# Side-chain changes in a nanobody directed at a Rickettsiales 8-oxo-dGTP diphosphatase

A surface that mixes aromatic rings with charged side chains poses a double problem: a binder must cover the nonpolar groups while replacing the water that it strips from the charges. The site examined here, on the 8-oxo-dGTP diphosphatase of an unclassified Rickettsiales bacterium, was of this kind.

Target sequence: MNVAAAILIYNDKILGFKRKPSKNKYTSCKYEFPGGKVKKNEKIQDTLRREIKEELDLDLGKTTLFFQNDYTYPEFSVSLHFYISRLNKLNFSLKEHIEFKTLEVKDLRTVDWLLADYPVIKYIEGNTSLLKELI

Starting nanobody (VHH) sequence: QVQLVESGGGLVQAGGSLRLSCAASRSVSRIWVQGWYRQAPGKQRELVADIYSNGVTVYADSVKGRFTIARDNAKNTAYLQMNSLKPEDTAVYYCNALYMDDEPEDLWGQGTQVTVSS

Structure prediction before any mutation:
Amino acid sequence: MNVAAAILIYNDKILGFKRKPSKNKYTSCKYEFPGGKVKKNEKIQDTLRREIKEELDLDLGKTTLFFQNDYTYPEFSVSLHFYISRLNKLNFSLKEHIEFKTLEVKDLRTVDWLLADYPVIKYIEGNTSLLKELI
Amino acid sequence: QVQLVESGGGLVQAGGSLRLSCAASRSVSRIWVQGWYRQAPGKQRELVADIYSNGVTVYADSVKGRFTIARDNAKNTAYLQMNSLKPEDTAVYYCNALYMDDEPEDLWGQGTQVTVSS
């Protein structure tokens, strides 16, 4: 299964989005980078734009592949494709999430992320210079 | 419980080389990132190099081109080849791994002294 996710940057801070409560202990109330499953015959960047529009009512500008990794849950495996995109303003709507935060890199570990996002969190922490160059 | 077993290090003259080793105490598939941080006296711990399970590597700017990280996935062992060593590389080098079961956990080795004499 392939997933596209957006690392949204605003004023050099990283946006995290808190998921709604649910019965799934792995996802309930965890922070995430918004995105979703790639549909059959859909290009990954088209998935990204569709999911972000659905979840945030936001039209993304330029997107750049930043990081990719695989993660295995007990029931399935996922290939995660993280794209970075800069926002000039916070003019989106939370259509599926209950809150968002703008976080400095040093503060990323102050919230609980989806487990599958921790490799990219560690990648961000180790690549702050590259992150600034790409945005 | 997974532990990181470190080896290598020591005293070397400037321009010399050292190779650090970091092995997981048992073979596990839940180590997603493995690498080294270092801490010199009076300074904060800083990332030196990481290697990800997908083969991506990250290096601090100060070591790019001189240090090479690699991993033997069958042995859950990472290696840091340190070439063209400088006195500024003198530090305690800590192996680190991102281990993920139900929760993320940073595993740390006990540290290995690297001393580069001028």

All structures and effects on binding were computed, and are at best plausible estimates rather than measurements. Numbering is sequential along each chain and follows no antibody scheme.

In the starting model, binder Tyr52 lay against target Phe67 and Tyr123, and binder Trp32 against target Asp70, Tyr71 and Pro119. The nanobody's CDR3 loop covered a helical surface bearing Leu115, Tyr118 and Lys122. Each design was made from, and compared with, the best one so far, termed the reference.

## Y52F and P104L

The design carrying Y52F and P104L was predicted to be a far worse binder. In the reference, CDR2 Tyr52 also hydrogen-bonded to the backbone of target Tyr123, while CDR3 Pro104 rested on target Leu115 and Tyr118. The variant could not be placed reliably, so the loss could not be traced to either mutation.

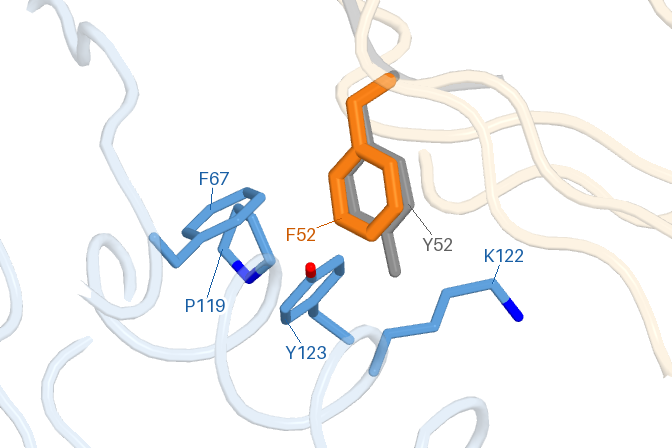
Y52F laid onto the reference pose, with the old side chain gray, the new one orange, and target Phe67, Pro119, Lys122 and Tyr123 blue. Only one of the repeated predictions is pictured each time, with dashes for its possible hydrogen bonds; the text goes by what most predictions agree on, which may be fewer bonds.

## E103R

The predicted outcome of E103R was a gain in binding, and this design became the reference. Both glutamate and arginine at this CDR3 position only grazed target Leu115, so the contacts did not explain the benefit of reversing the charge.

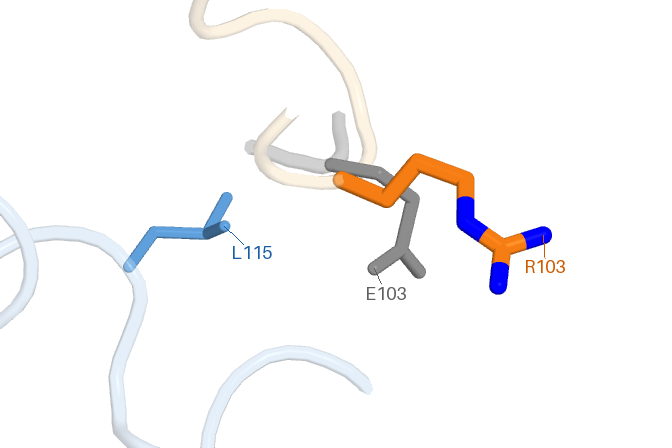
E103R beside target Leu115.

## D101E and P104V

With D101E and P104V, modelled binding dropped. In CDR3, Glu101 lost the marginal contact of Asp101 with target Leu115, and Val104 lay against that leucine, whereas the proline had lain against target Tyr118. Binder Leu98 gained contact with target Pro119. Losing the proline's backbone restraint, or its fit against the aromatic ring, may have outweighed that gain.

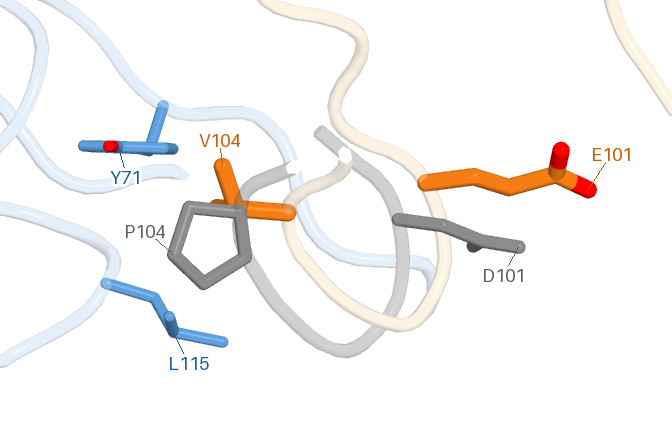
D101E and P104V near target Tyr71 and Leu115, with the old binder laid onto the new pose.

## V33S and Y52F

V33S and Y52F were estimated to strengthen binding greatly, and both were carried forward. In CDR1, Val33 had simply pressed against target Lys122, whereas Ser33 hydrogen-bonded to it, although the bond from binder Tyr37 to that lysine was lost. Phe52 gave up the tyrosine's backbone hydrogen bond, kept its contacts with target Phe67 and Tyr123, and added Pro119 and Lys122. Binder Leu98 also reached target Pro119.

A small hydroxyl group plausibly suited the lysine's charged tip, and a plain ring the nonpolar surface beside it, but neither mutation was tested alone. Phe52 was evidently acceptable here, which cast suspicion on P104L in the earlier pairing.

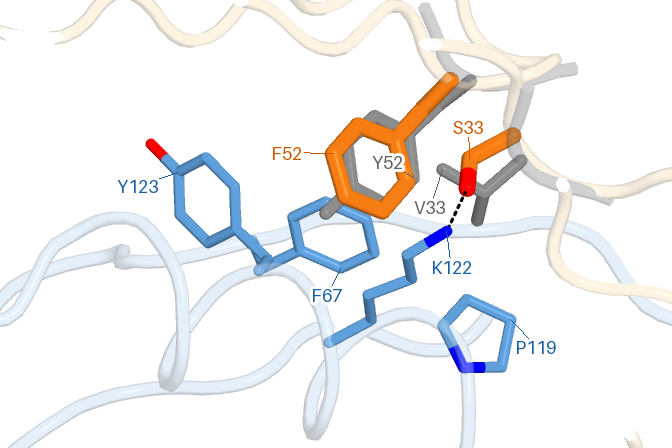
V33S and Y52F with target Phe67, Pro119, Lys122 and Tyr123.

## R30N

R30N was predicted to be a neutral change and was not retained. Neither side chain at this CDR1 position held a persistent contact with the target, although Arg30 had bonded to the backbone of target Thr72 in the starting model.

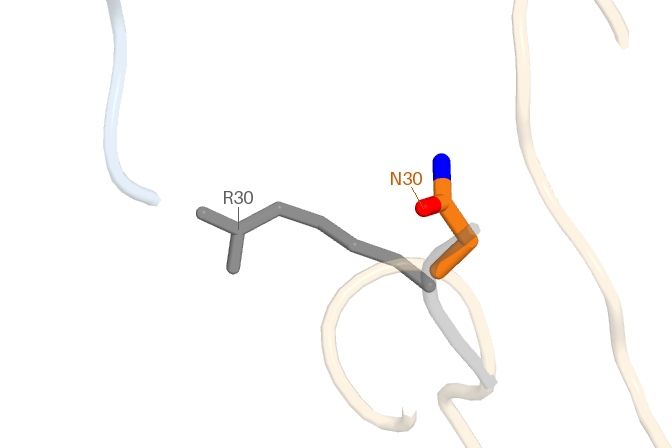
R30N, with no target residue close enough to be drawn.

## S33Y and V58F

The computed outcome of S33Y and V58F was a large loss of binding. Tyr33 leaned on target Lys122 without the serine's hydrogen bond. In CDR2, Val58 had fitted against target Tyr123, Gly126 and Asn127, but Phe58 only brushed Asn127. The salt bridge from binder Asp50 to target Lys122 also disappeared, as did the contacts of binder Leu47 and Val56 with target Gly126 and Tyr123, respectively. One or both rings were probably too bulky for this closely fitted region.

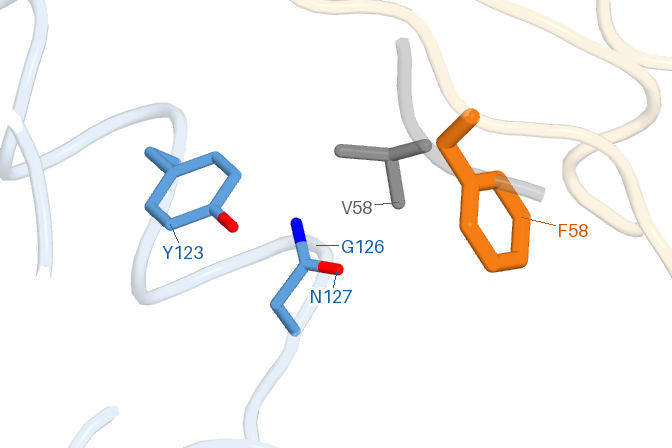
V58F with target Tyr123, Gly126 and Asn127.

## D101E

Given D101E alone, predicted binding stayed level, and the reference was kept. Either acid made only glancing contact with target Leu115. This suggested that P104V had been the costly mutation when the two were combined.

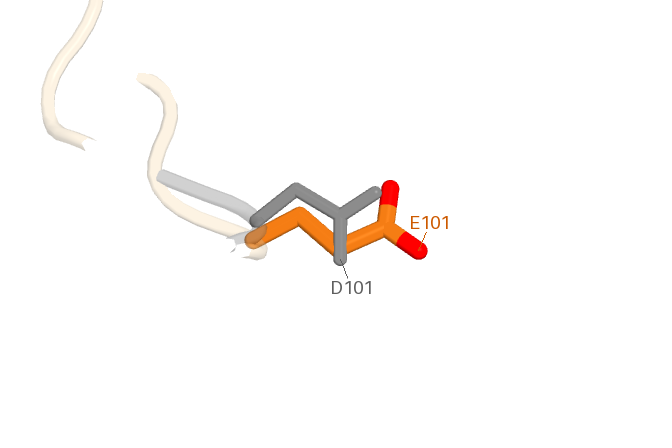
D101E, with no target residue near enough to be shown.

## L98V and D101Y

L98V and D101Y were predicted to weaken binding severely. CDR3 Leu98 had spanned target Tyr118, Pro119 and Lys122, whereas binder Asp101 scarcely met the target. The shorter valine may have failed to reach the helix, but the variant had no dependable pose, and the tyrosine could also have contributed.

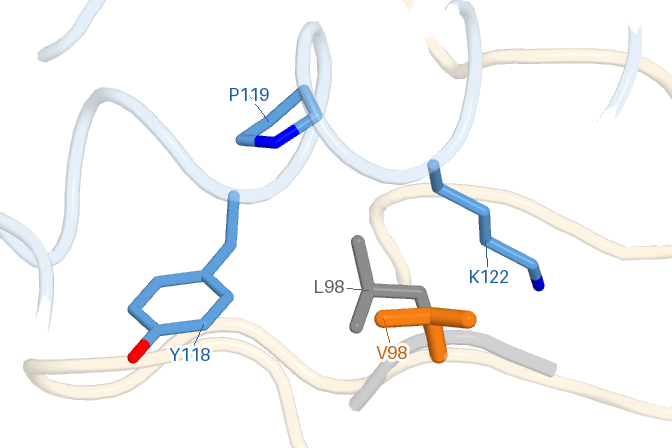
L98V laid onto the reference pose, with target Tyr118, Pro119 and Lys122.

## V56L and M100V

The design with V56L and M100V was modelled as a better binder and became the reference. In CDR2, Leu56 kept the valine's contact with target Tyr123 and extended to Phe67. In CDR3, Val100 retained target Leu115 but gave up the methionine's contacts with Tyr118 and Pro119, and binder Leu98 also left Pro119. Fuller coverage of the aromatic patch may have outweighed these losses, although the two mutations were not separated.

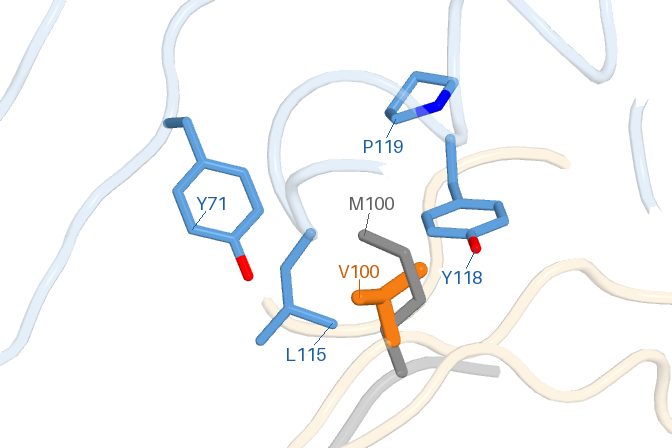
M100V with target Tyr71, Leu115, Tyr118 and Pro119.

## D50E and D106G

The predicted result of D50E and D106G was a large loss of binding. CDR2 Glu50 preserved the salt bridge to target Lys122 and also packed against it, but Gly106 in CDR3 lost the aspartate's bridges to target Arg109 and Lys122. Binder Phe52 and Leu98 regained target Pro119, while binder Val58 and Val100 parted from target Asn127 and Leu115, respectively. Poorer compensation of the target's positive charges was a likely cause, though the longer acid may also have disturbed the fit.

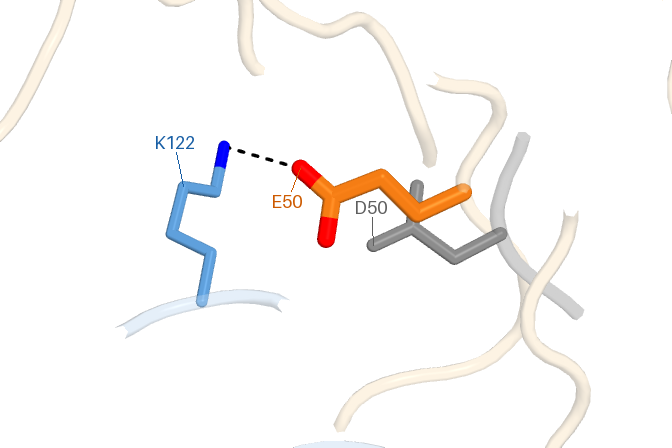
D50E beside target Lys122.

## F52W

With F52W, computed binding fell sharply. Trp52 still lay against target Phe67, Lys122 and Tyr123, and even added a hydrogen bond to the backbone of target Pro119. However, binder Asp106 lost its salt bridge to Lys122. The larger ring may have disturbed the arrangement around the lysine, at a cost that the new bond could not repay.

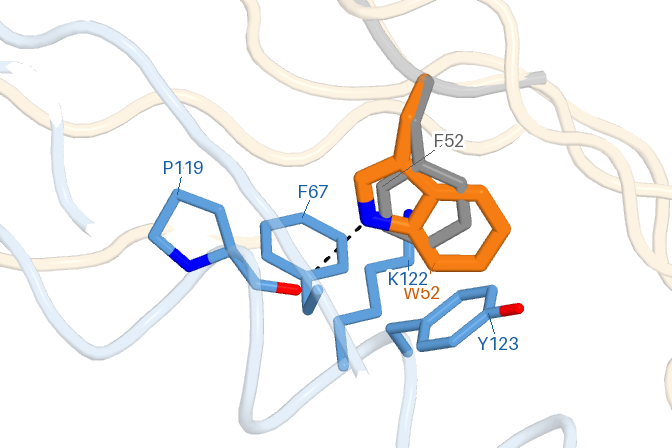
F52W with target Phe67, Pro119, Lys122 and Tyr123.

## D102Y

D102Y was estimated to leave binding essentially unchanged and was not kept. CDR3 Asp102 had skimmed target Tyr26 and Leu115, and the tyrosine skimmed only Leu115. At this peripheral position the ring apparently found little surface to bury.

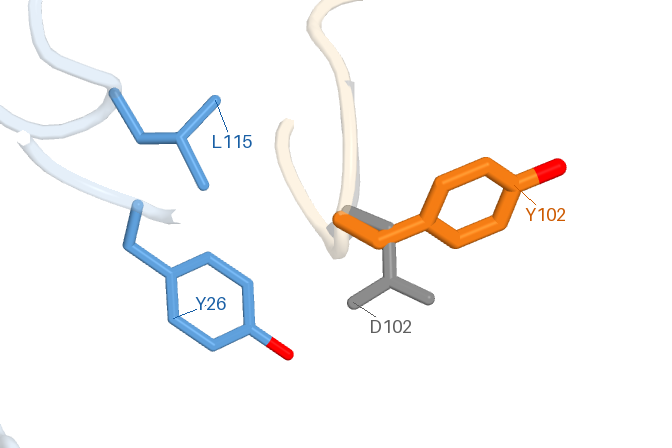
D102Y near target Tyr26 and Leu115.

## F52L and V100I

F52L with V100I gave a worse predicted binder. Leu52 kept target Phe67 and Tyr123 but no longer touched Lys122. Ile100 added target Pro119 to the existing contact with Leu115, while binder Trp32 lost target Asp70. Leucine may have covered the lysine's hydrocarbon stem less well than a flat ring, although an effect of Ile100 could not be excluded.

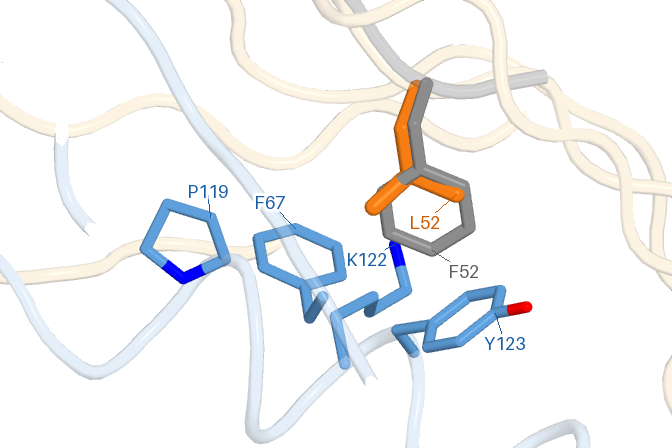
F52L with target Phe67, Pro119, Lys122 and Tyr123.

## V100D and D101W

The modelled outcome of V100D and D101W was a large loss of binding, accompanied by a shifted pose. Asp100 hardly reached target Leu115, against which the valine had packed. Position 101, formerly marginal, now set a tryptophan against target Tyr73, Phe76, Val78, Leu80 and Ala116.

Binder Trp32 exchanged target Asp70 for Leu115, and binder Tyr37 gained target Arg109 and Glu125, but binder Asn54 lost both target Phe67 and its bond to the Gln68 backbone. A charge beside a leucine was probably unfavorable, and the tryptophan may have drawn the nanobody away from its CDR2 contacts.

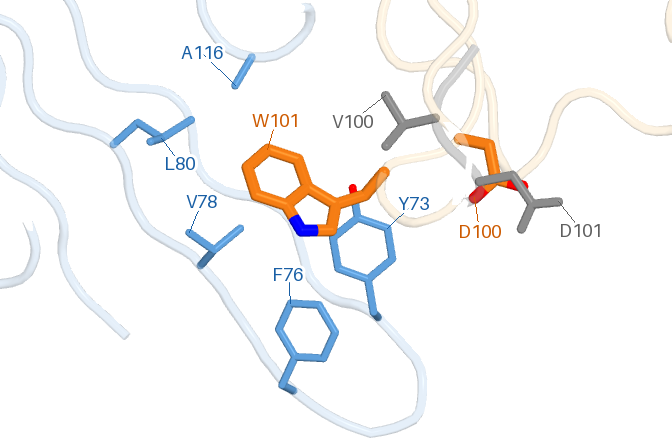
V100D and D101W with target Tyr73, Phe76, Val78, Leu80 and Ala116, the old binder laid onto the new pose.

## F52W and N54L

Given F52W and N54L, predicted binding dropped steeply, and no credible pose emerged. In the reference, binder Phe52 covered target Phe67, Lys122 and Tyr123, while binder Asn54 touched Phe67 and made a hydrogen bond to the target Gln68 backbone that a leucine side chain cannot form. Because F52W alone had been very damaging, any added cost of N54L remained unknown.

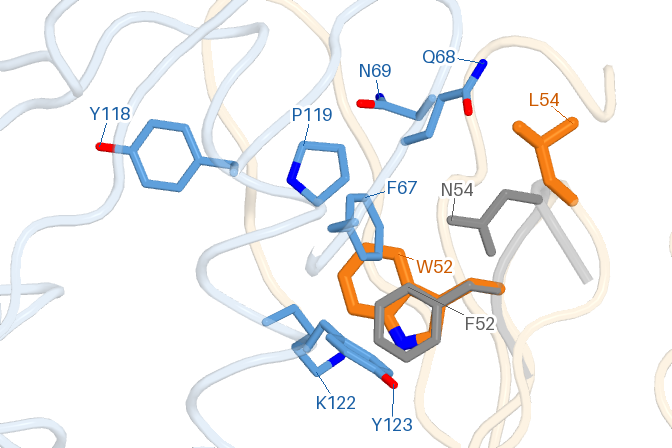
F52W and N54L laid onto the reference pose, with target residues including Phe67, Gln68, Lys122 and Tyr123.

## L98T and D101E

L98T and D101E were estimated to weaken binding greatly, again without a reliable pose. Binder Leu98 had lain against target Tyr118 and Lys122, while Asp101 only grazed target Tyr71 and Leu115. Since D101E had been neutral in an earlier reference, L98T was the likelier cause. Like valine, threonine is short and branches near the backbone, and may not have reached the helix.

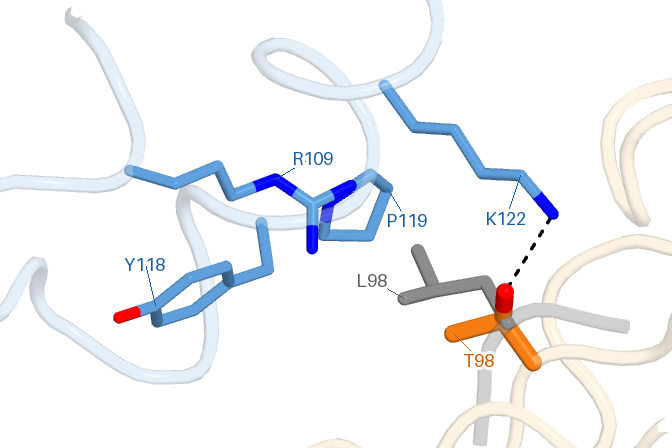
L98T with target Arg109, Tyr118, Pro119 and Lys122.

## N96L and P104W

The design with N96L and P104W was predicted to be a worse binder, in a different pose. CDR3 Asn96 had hydrogen-bonded to target Lys122, whereas Leu96 lay against target Arg109. Trp104 kept the proline's contact with target Tyr118, spread over Tyr26, Lys30, Asp112 and Leu115, and bonded to the backbone of target Trp113. This broader footprint apparently did not compensate for the altered pose or the lysine's lost partner.

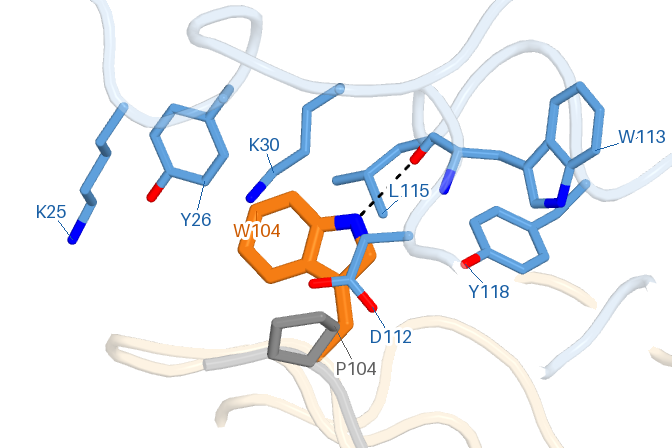
P104W with target residues including Tyr26, Trp113, Leu115 and Tyr118, the old binder laid onto the new pose.

## The resulting design and the preferences of the site

The best design carried V33S, Y52F, V56L, M100V and E103R. It was predicted to bind far better than the starting nanobody, and its interface was modelled with confidence.

Final sequence: QVQLVESGGGLVQAGGSLRLSCAASRSVSRIWSQGWYRQAPGKQRELVADIFSNGLTVYADSVKGRFTIARDNAKNTAYLQMNSLKPEDTAVYYCNALYVDDRPEDLWGQGTQVTVSS

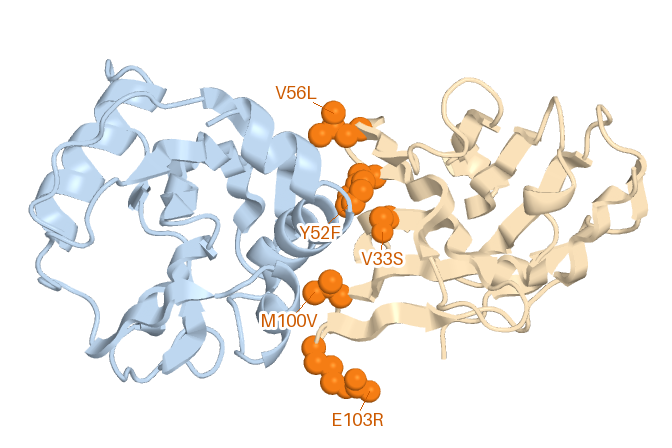
The final complex, with the target pale blue, the binder pale orange and the side chains that differ from the start as orange spheres.

The predictions favored a binder that surrounded target Lys122 with polar partners: hydrogen bonds from Ser33 and Asn96, and salt bridges from Asp50 and Asp106, the last also engaging target Arg109. Around these they favored nonpolar side chains of closely matched size. Binder Phe52, Leu56 and Val58 covered the target's Phe67 and Tyr123 patch, binder Leu98 and Pro104 rested on target Tyr118, and binder Val100 met target Leu115. Binder Trp32 and Asn54 held the adjoining target strand. Arginine was preferred to glutamate at binder position 103 for no evident structural reason, and the single mutations at 30, 101 and 102 made little difference.

The predictions argued most directly against tryptophan at binder position 52. From paired mutations, and so less certainly, they also disfavored leucine at 52, large rings at 33 or 58, shorter side chains at 98, an acid at 100, replacement of Pro104, and removal of the lysine's polar partners at 96 or 106. Overall, they favored preserving the fit around target Lys122 over gaining new contacts with bulky side chains.